Nanobody design against a helical surface of YbgF

A glutamate on a short turn between helices stood out at this site, next to a patch of leucines bordered by charged side chains. The target was the Tol-pal system protein YbgF from Hyphomicrobiales, possibly a single domain of it, and the binder was a nanobody. All structures and effects described here were computed, and none was checked by experiment.

Target: MGPQVAALPSSGAPKDLFDLGSGQIQRQDYVAAEQTFRQFLTTYPSDRLVPEATYFLGESLFQRRDYKDAAENFLQVSTKYPNAPRAPEALLRLGQSLAALNEREAACATLGEVDRKYPRASSTVRQAVEREQKRAGC

Starting nanobody: QVQLVETGGGLVQPGGSLKLSCAASGSISSMNIHGWYRQAPGKQRELVATMLGDISISSEDSVKGRFTISRDNAKNTVYLQMNSLKPEDTAVYYCNALRFGYEYSSYWGQGTQVTVSS

The predicted pose of the binder on its target:
Amino acid sequence: MGPQVAALPSSGAPKDLFDLGSGQIQRQDYVAAEQTFRQFLTTYPSDRLVPEATYFLGESLFQRRDYKDAAENFLQVSTKYPNAPRAPEALLRLGQSLAALNEREAACATLGEVDRKYPRASSTVRQAVEREQKRAGC
Amino acid sequence: QVQLVETGGGLVQPGGSLKLSCAASGSISSMNIHGWYRQAPGKQRELVATMLGDISISSEDSVKGRFTISRDNAKNTVYLQMNSLKPEDTAVYYCNALRFGYEYSSYWGQGTQVTVSS
Repeated sequence: MGPQVAALPSSGAPKDLFDLGSGQIQRQDYVAAEQTFRQFLTTYPSDRLVPEATYFLGESLFQRRDYKDAAENFLQVSTKYPNAPRAPEALLRLGQSLAALNEREAACATLGEVDRKYPRASSTVRQAVEREQKRAGC
Repeated sequence: QVQLVETGGGLVQPGGSLKLSCAASGSISSMNIHGWYRQAPGKQRELVATMLGDISISSEDSVKGRFTISRDNAKNTVYLQMNSLKPEDTAVYYCNALRFGYEYSSYWGQGTQVTVSS
């Protein structure tokens, strides 16, 4: 019998830790989600879920309005994992984070890159890009 | 504290080329986003090229394939290659670097003049 550790896997169960963080996102517990995904990235830095965990760390920070740390994580997804499933969403969120940091021109350039780089992104993402471009005054 | 210094501006004929350099006093590997901006007399500053990590993006005039941003971490320098220059490109050119993370910072150079005329 392993030791009782509060809500943490003790022996290399990356999927279990990832699912914990995903559940925290689903119930909008962004403080806990940030902690869980930071632990995931520290504990399992080579796991195949790292791109998604990086995205969800960014999303947790974004929802807490920590736009500078959110931008850093979304940029990592966009540059290190450009083919990850959430890469289009990460680039959109980077643009939103830059706008929130009062970097309007960089935000507009970033938002425009979503359509160019990901022309097959979902209609939800493409509509969000259009809304964010209008909101930022691009 | 990082200082950015632009060089490489000057007078050039239409159709000519220039390569601007933005030398940093510290390591640029810690910078997350780089940009080249320009401001012509009486006009607002505008972004002409940006680099998101290793992703280069040309903005309005640069999307015509004339301007390319790049960086060399070993030399702590960011470049703007400008080809097929037009009189409309006459402006002061500024480099910018953004650092995210614990303390957000935005650094600007003092600018270099580019003049395109016969």

Numbering runs sequentially along each chain, without an antibody scheme. Swaps always refer to the binder, and the starting design was the first lead.

Step 1 was N32L/L98G. In the binder, CDR1 Asn32 lay against target Leu75, and CDR3 Leu98 against that glutamate, target Glu103. Computed binding went down sharply. No reliable pose emerged; glycine may have removed support and loosened CDR3, though either swap could have been responsible.

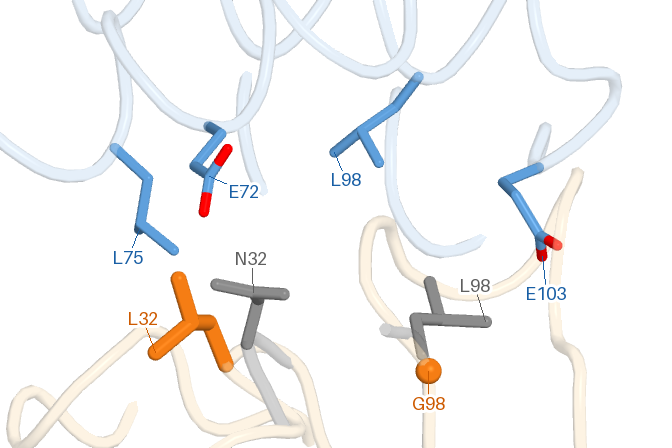
N32L/L98G laid onto the earlier pose near target Glu72, Leu75, Leu98 and Glu103, with old side chains gray, new ones orange and target residues blue. Here and below, any dashes link polar atoms that lie close in one sampled model; only those that persist from model to model count as bonds in the text.

Step 2, L98T/G101D, replaced the same leucine and CDR3 Gly101, which grazed target Lys68, Asp69 and Glu72. The variant was expected to be a much weaker binder. Its placement was uncertain, perhaps because the aspartate added negative charge beside acidic target residues.

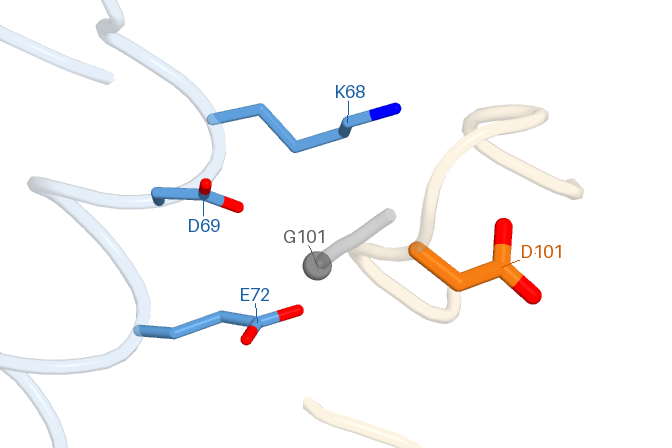
G101D with target Lys68, Asp69 and Glu72.

Step 3 paired I55V/F100W. CDR2 Ile55 rested on target Ser78 and Thr79, while CDR3 Phe100 covered target Ala71, Glu72, Leu75 and Leu98. The modelled interaction got far weaker. Valine made no steady contact, and tryptophan kept only Ala71 and Leu98, suggesting that one was too short and the other too bulky.

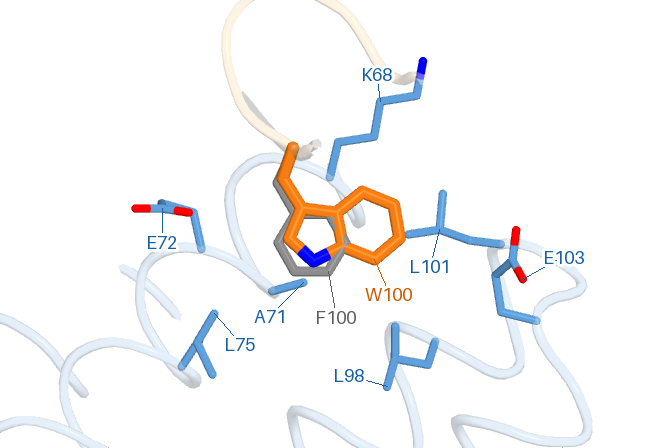
F100W with target Ala71, Glu72, Leu75 and Leu98.

Step 4 revisited those positions with I55F/F100I and was predicted to impair binding. Phe55 extended its contacts to target Pro82 and Lys117, but Ile100 missed target Leu98, and binder Ile57 left target Ala109. The larger ring may have nudged CDR2 out of place.

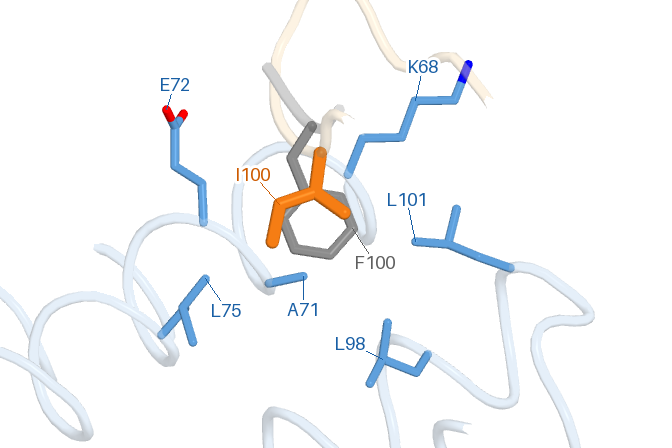
F100I with target Ala71, Glu72, Leu75 and Leu98.

In step 5, I57F/L98R, the old CDR2 isoleucine had touched target Ala109 and Glu113, and the leucine target Glu103. Computed binding fell. Phe57 kept only Ala109. Binder Arg98 and Arg99 formed salt bridges with target Glu103 and Glu72, respectively, but the pose shifted and CDR1 left the target leucines. The charge pairs apparently did not repay the lost packing.

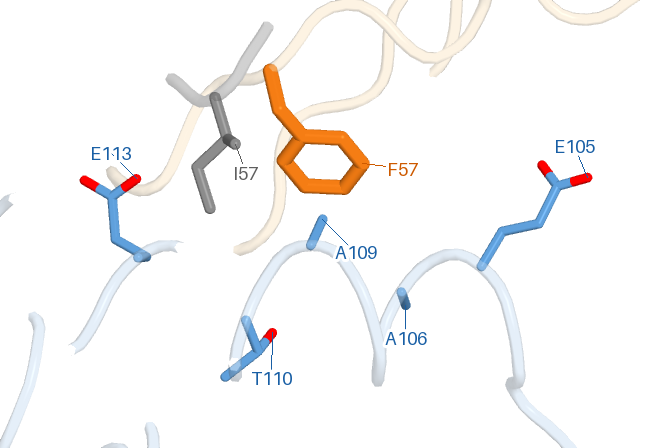
I57F with target Ala109, Thr110 and Glu113.

Step 6, L98R/Y102E, combined that arginine with a swap at CDR3 Tyr102, which only brushed target Lys68 and Asp69. The pair was predicted to be strongly deleterious. Arg98 bridged to target Glu103 and Glu102 to target Lys68, yet the binder again moved and lost its CDR1 packing. The recurrence hinted that arginine fitted poorly at position 98.

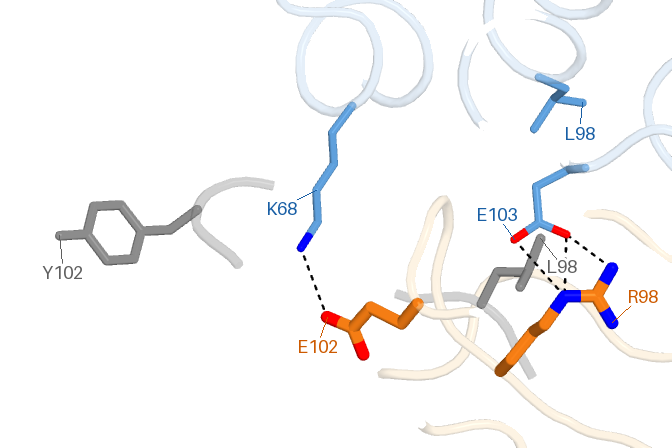
L98R/Y102E with target Lys68, Leu98 and Glu103.

Step 7 introduced L52D/I55K in CDR2, where Leu52 met target Thr110 and Ile55 met target Ser78 and Thr79. A far weaker binder was expected. The model found no convincing pose, plausibly because charged groups are costly to bury against uncharged surface.

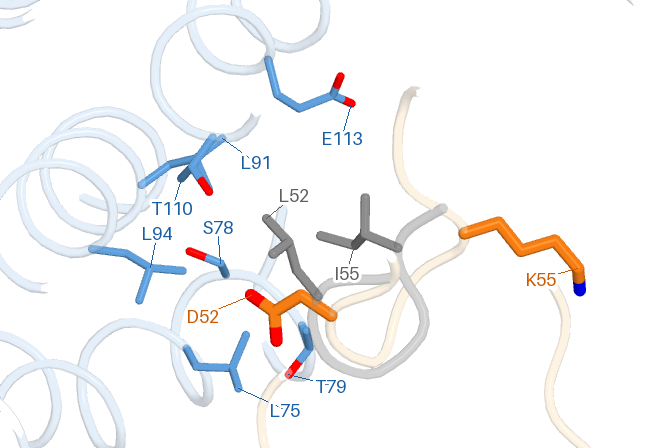
L52D/I55K laid onto the earlier pose near target Ser78, Thr79 and Thr110.

Step 8 was G53A/Y104T. CDR2 Gly53 skimmed target Leu75 and Thr79; CDR3 Tyr104 packed against target Lys68, Leu101 and Glu103, also hydrogen bonding to the glutamate. Computed binding dropped steeply. The pose was unresolved. Threonine probably could not span the tyrosine's contacts, although the alanine might also have crowded the helix.

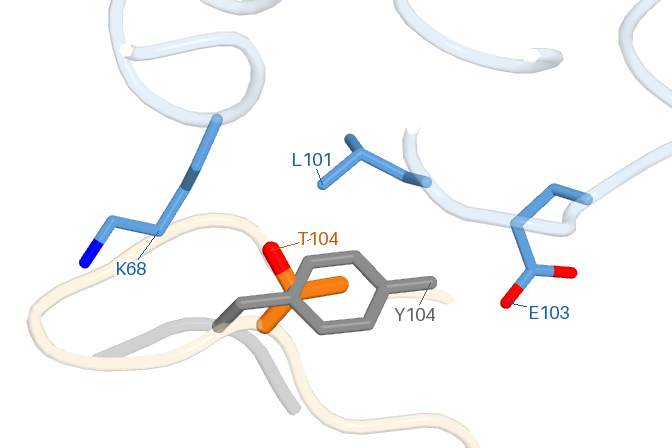
Y104T with target Lys68, Leu101 and Glu103.

Step 9, F100N/S106F, changed the phenylalanine on the leucine patch and CDR3 Ser106, at the fringe of target Glu103. It was predicted to impair binding severely. No dependable pose remained; a small amide likely covered the leucines poorly, and the new ring may have added crowding.

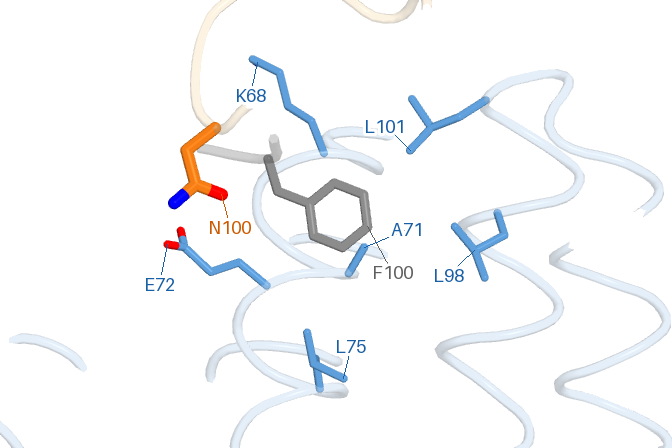
F100N laid onto the earlier pose near target Ala71, Glu72, Leu75 and Leu98.

Step 10 applied F100Y/Y102S to that phenylalanine and the tyrosine near target Lys68 and Asp69. The modelled interaction weakened greatly. Docking was again uncertain, possibly because the hydroxyl of Tyr100 found no room or partner among the leucines.

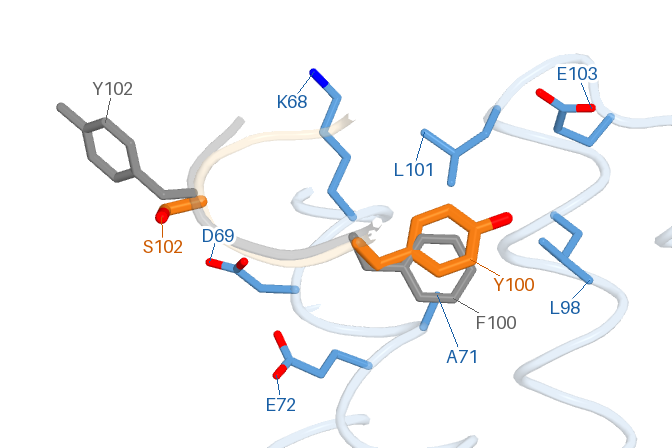
F100Y/Y102S with target Lys68, Asp69, Ala71, Glu72 and Leu98.

Step 11, D54E/Y102S, repeated the serine alongside a swap at CDR2 Asp54, which hardly reached target Thr79. This was predicted to be neutral, and the lead stayed. Glu54 remained peripheral, Ser102 made a hydrogen bond involving backbone with target Asp69, and binder Gly101 bonded backbone to backbone with target Lys68. Serine thus seemed tolerated, pointing to F100Y as the likelier problem in step 10.

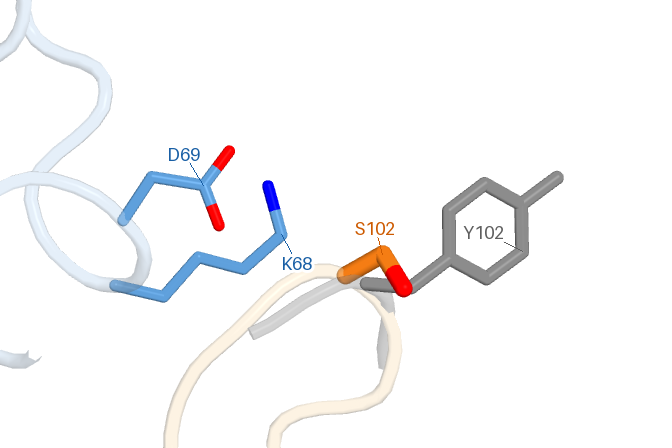
Y102S with target Lys68 and Asp69.

Step 12 was Y102P/E103S, replacing that lightly engaged tyrosine and the binder's own Glu103, which had no steady target contact. Computed binding went up, and the variant became the current lead. Pro102 only grazed target Lys68 and Ser103 stayed clear, so contacts did not explain the gain. A stiffer loop or less negative charge near an acidic surface might have helped.

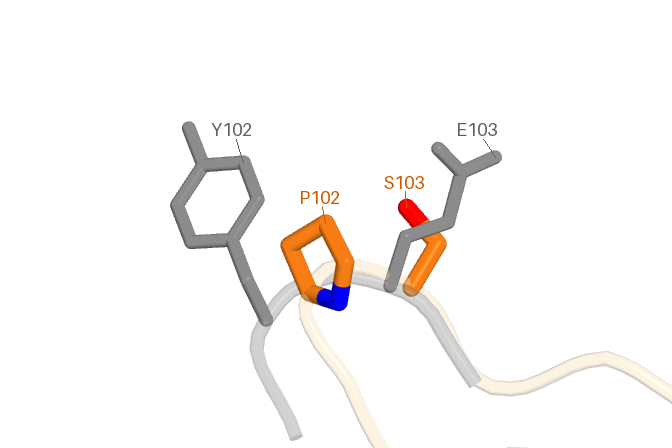
Y102P/E103S, with no target residue close enough to draw.

Step 13 added S56I/F100L. CDR2 Ser56 had no lasting contact, and in the current lead Phe100 touched target Lys68, Ala71, Glu72 and Leu98. The modelled interaction got stronger, and both swaps were kept. Ile56 stayed off the target, while Leu100 packed on target Ala71, Glu72 and Leu75. Binder Gly101 gained the backbone bond to target Lys68 and Pro102 settled on target Asp69, although Tyr104 lost its packing on target Glu103. Leucine may have let the loop sit closer. Isoleucine had made the same contacts in step 4, so its different shape or the accompanying swaps presumably mattered.

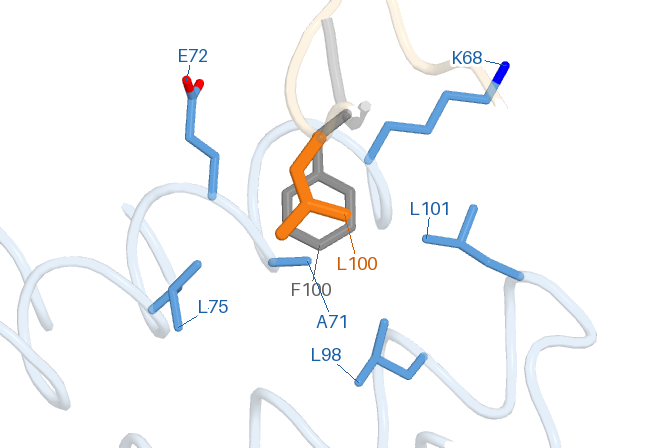
F100L with target Ala71, Glu72 and Leu75.

Step 14, L98I/P102S, replaced the leucine against target Glu103 and the proline against target Asp69. It was predicted to be beneficial and became the current lead. Ile98 held Glu103, Ser102 formed the backbone hydrogen bond with Asp69, and Tyr104 regained its packing on Glu103. In the binder framework, Arg45 reached target Glu105 as Leu47 moved from there to target Ala109. A subtle reseating probably helped, but neither swap was isolated.

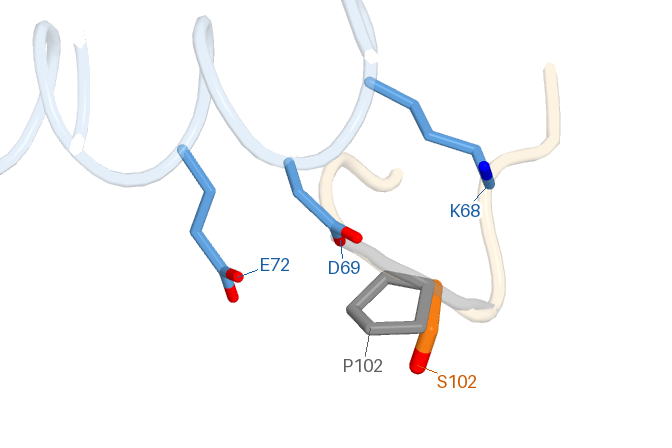
P102S with target Lys68, Asp69 and Glu72.

Step 15 was T50N/Y104D. CDR2 Thr50 was in marginal contact with target Ala109, and Tyr104 spanned target Lys68, Leu101 and Glu103. The result was expected to be a much weaker binder. Asn50 only skirted target Ala106 and Ala109. Asp104 formed a salt bridge with Lys68, but the pose shifted, and framework Arg45, Leu47 and Trp108 lost their contacts. As in step 8, losing the ring was a plausible cause.

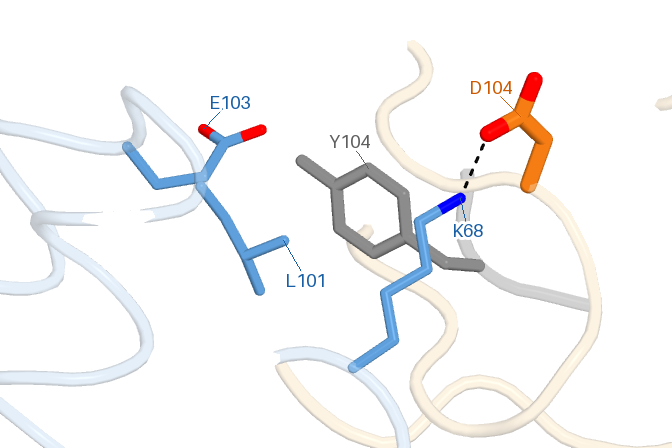
Y104D with target Lys68, Leu101 and Glu103.

Step 16, L52Y/S106N, replaced the leucine on target Thr110 and the serine now hydrogen bonded to target Glu103. Computed binding went down. Tyr52 packed on target Leu75, Leu94 and Thr110, hydrogen bonding to the threonine, and Asn106 kept the bond to Glu103. However, binder Arg45 and Trp108 left target Glu105, and Ile55 left target Ser78. The larger side chains may have propped the surfaces apart.

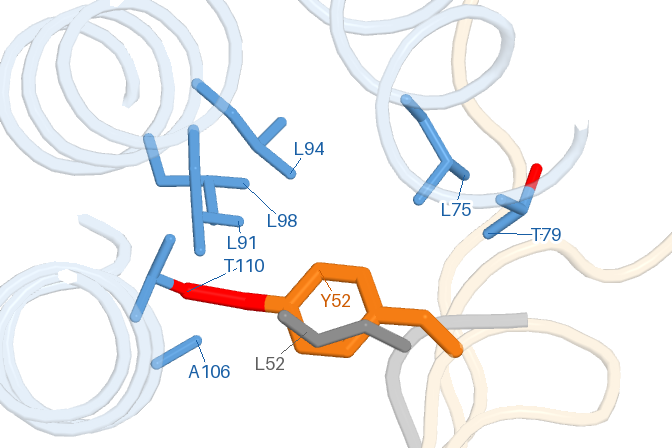
L52Y with target Leu75, Leu94 and Thr110.

The best design overall came from step 14 and carried S56I/L98I/F100L/Y102S/E103S. It had a confidently modelled interface and was expected to be a far stronger binder than the start.

Final nanobody: QVQLVETGGGLVQPGGSLKLSCAASGSISSMNIHGWYRQAPGKQRELVATMLGDIIISSEDSVKGRFTISRDNAKNTVYLQMNSLKPEDTAVYYCNAIRLGSSYSSYWGQGTQVTVSS

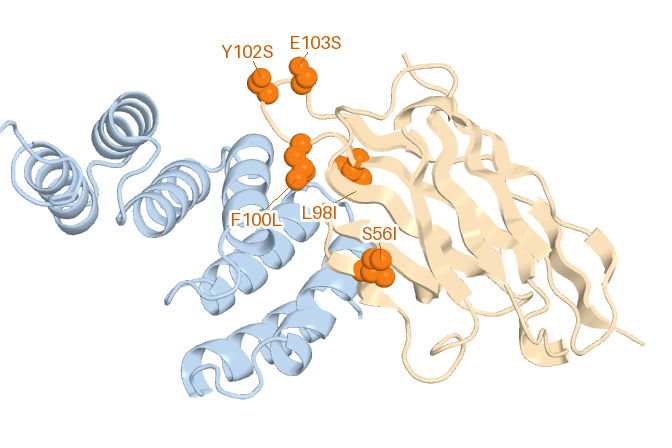
The final complex, with the target pale blue, the binder pale orange and side chains that differ from the start as orange spheres.

The predictions favored moderately sized nonpolar side chains across this site: binder Leu100 on target Ala71, Glu72 and Leu75, Ile98 against target Glu103, and Leu52, Ile55 and Ile57 on target Thr110, Ser78/Thr79 and Ala109/Glu113, respectively. They also favored Tyr104, which combined packing with a hydrogen bond to target Glu103, and small residues at 101 and 102 that allowed backbone bonds to target Lys68 and Asp69. Binder Asn32 and Ile33 covered the target leucines, Ser106 bonded to target Glu103, and the framework rested on target Glu105 and Ala109.

With the caveat that swaps came in pairs, the predictions argued against larger or polar replacements at 100, small or charged ones at 98 and 104, and charge or extra bulk at the CDR2 contacts. New salt bridges never made up for a displaced pose.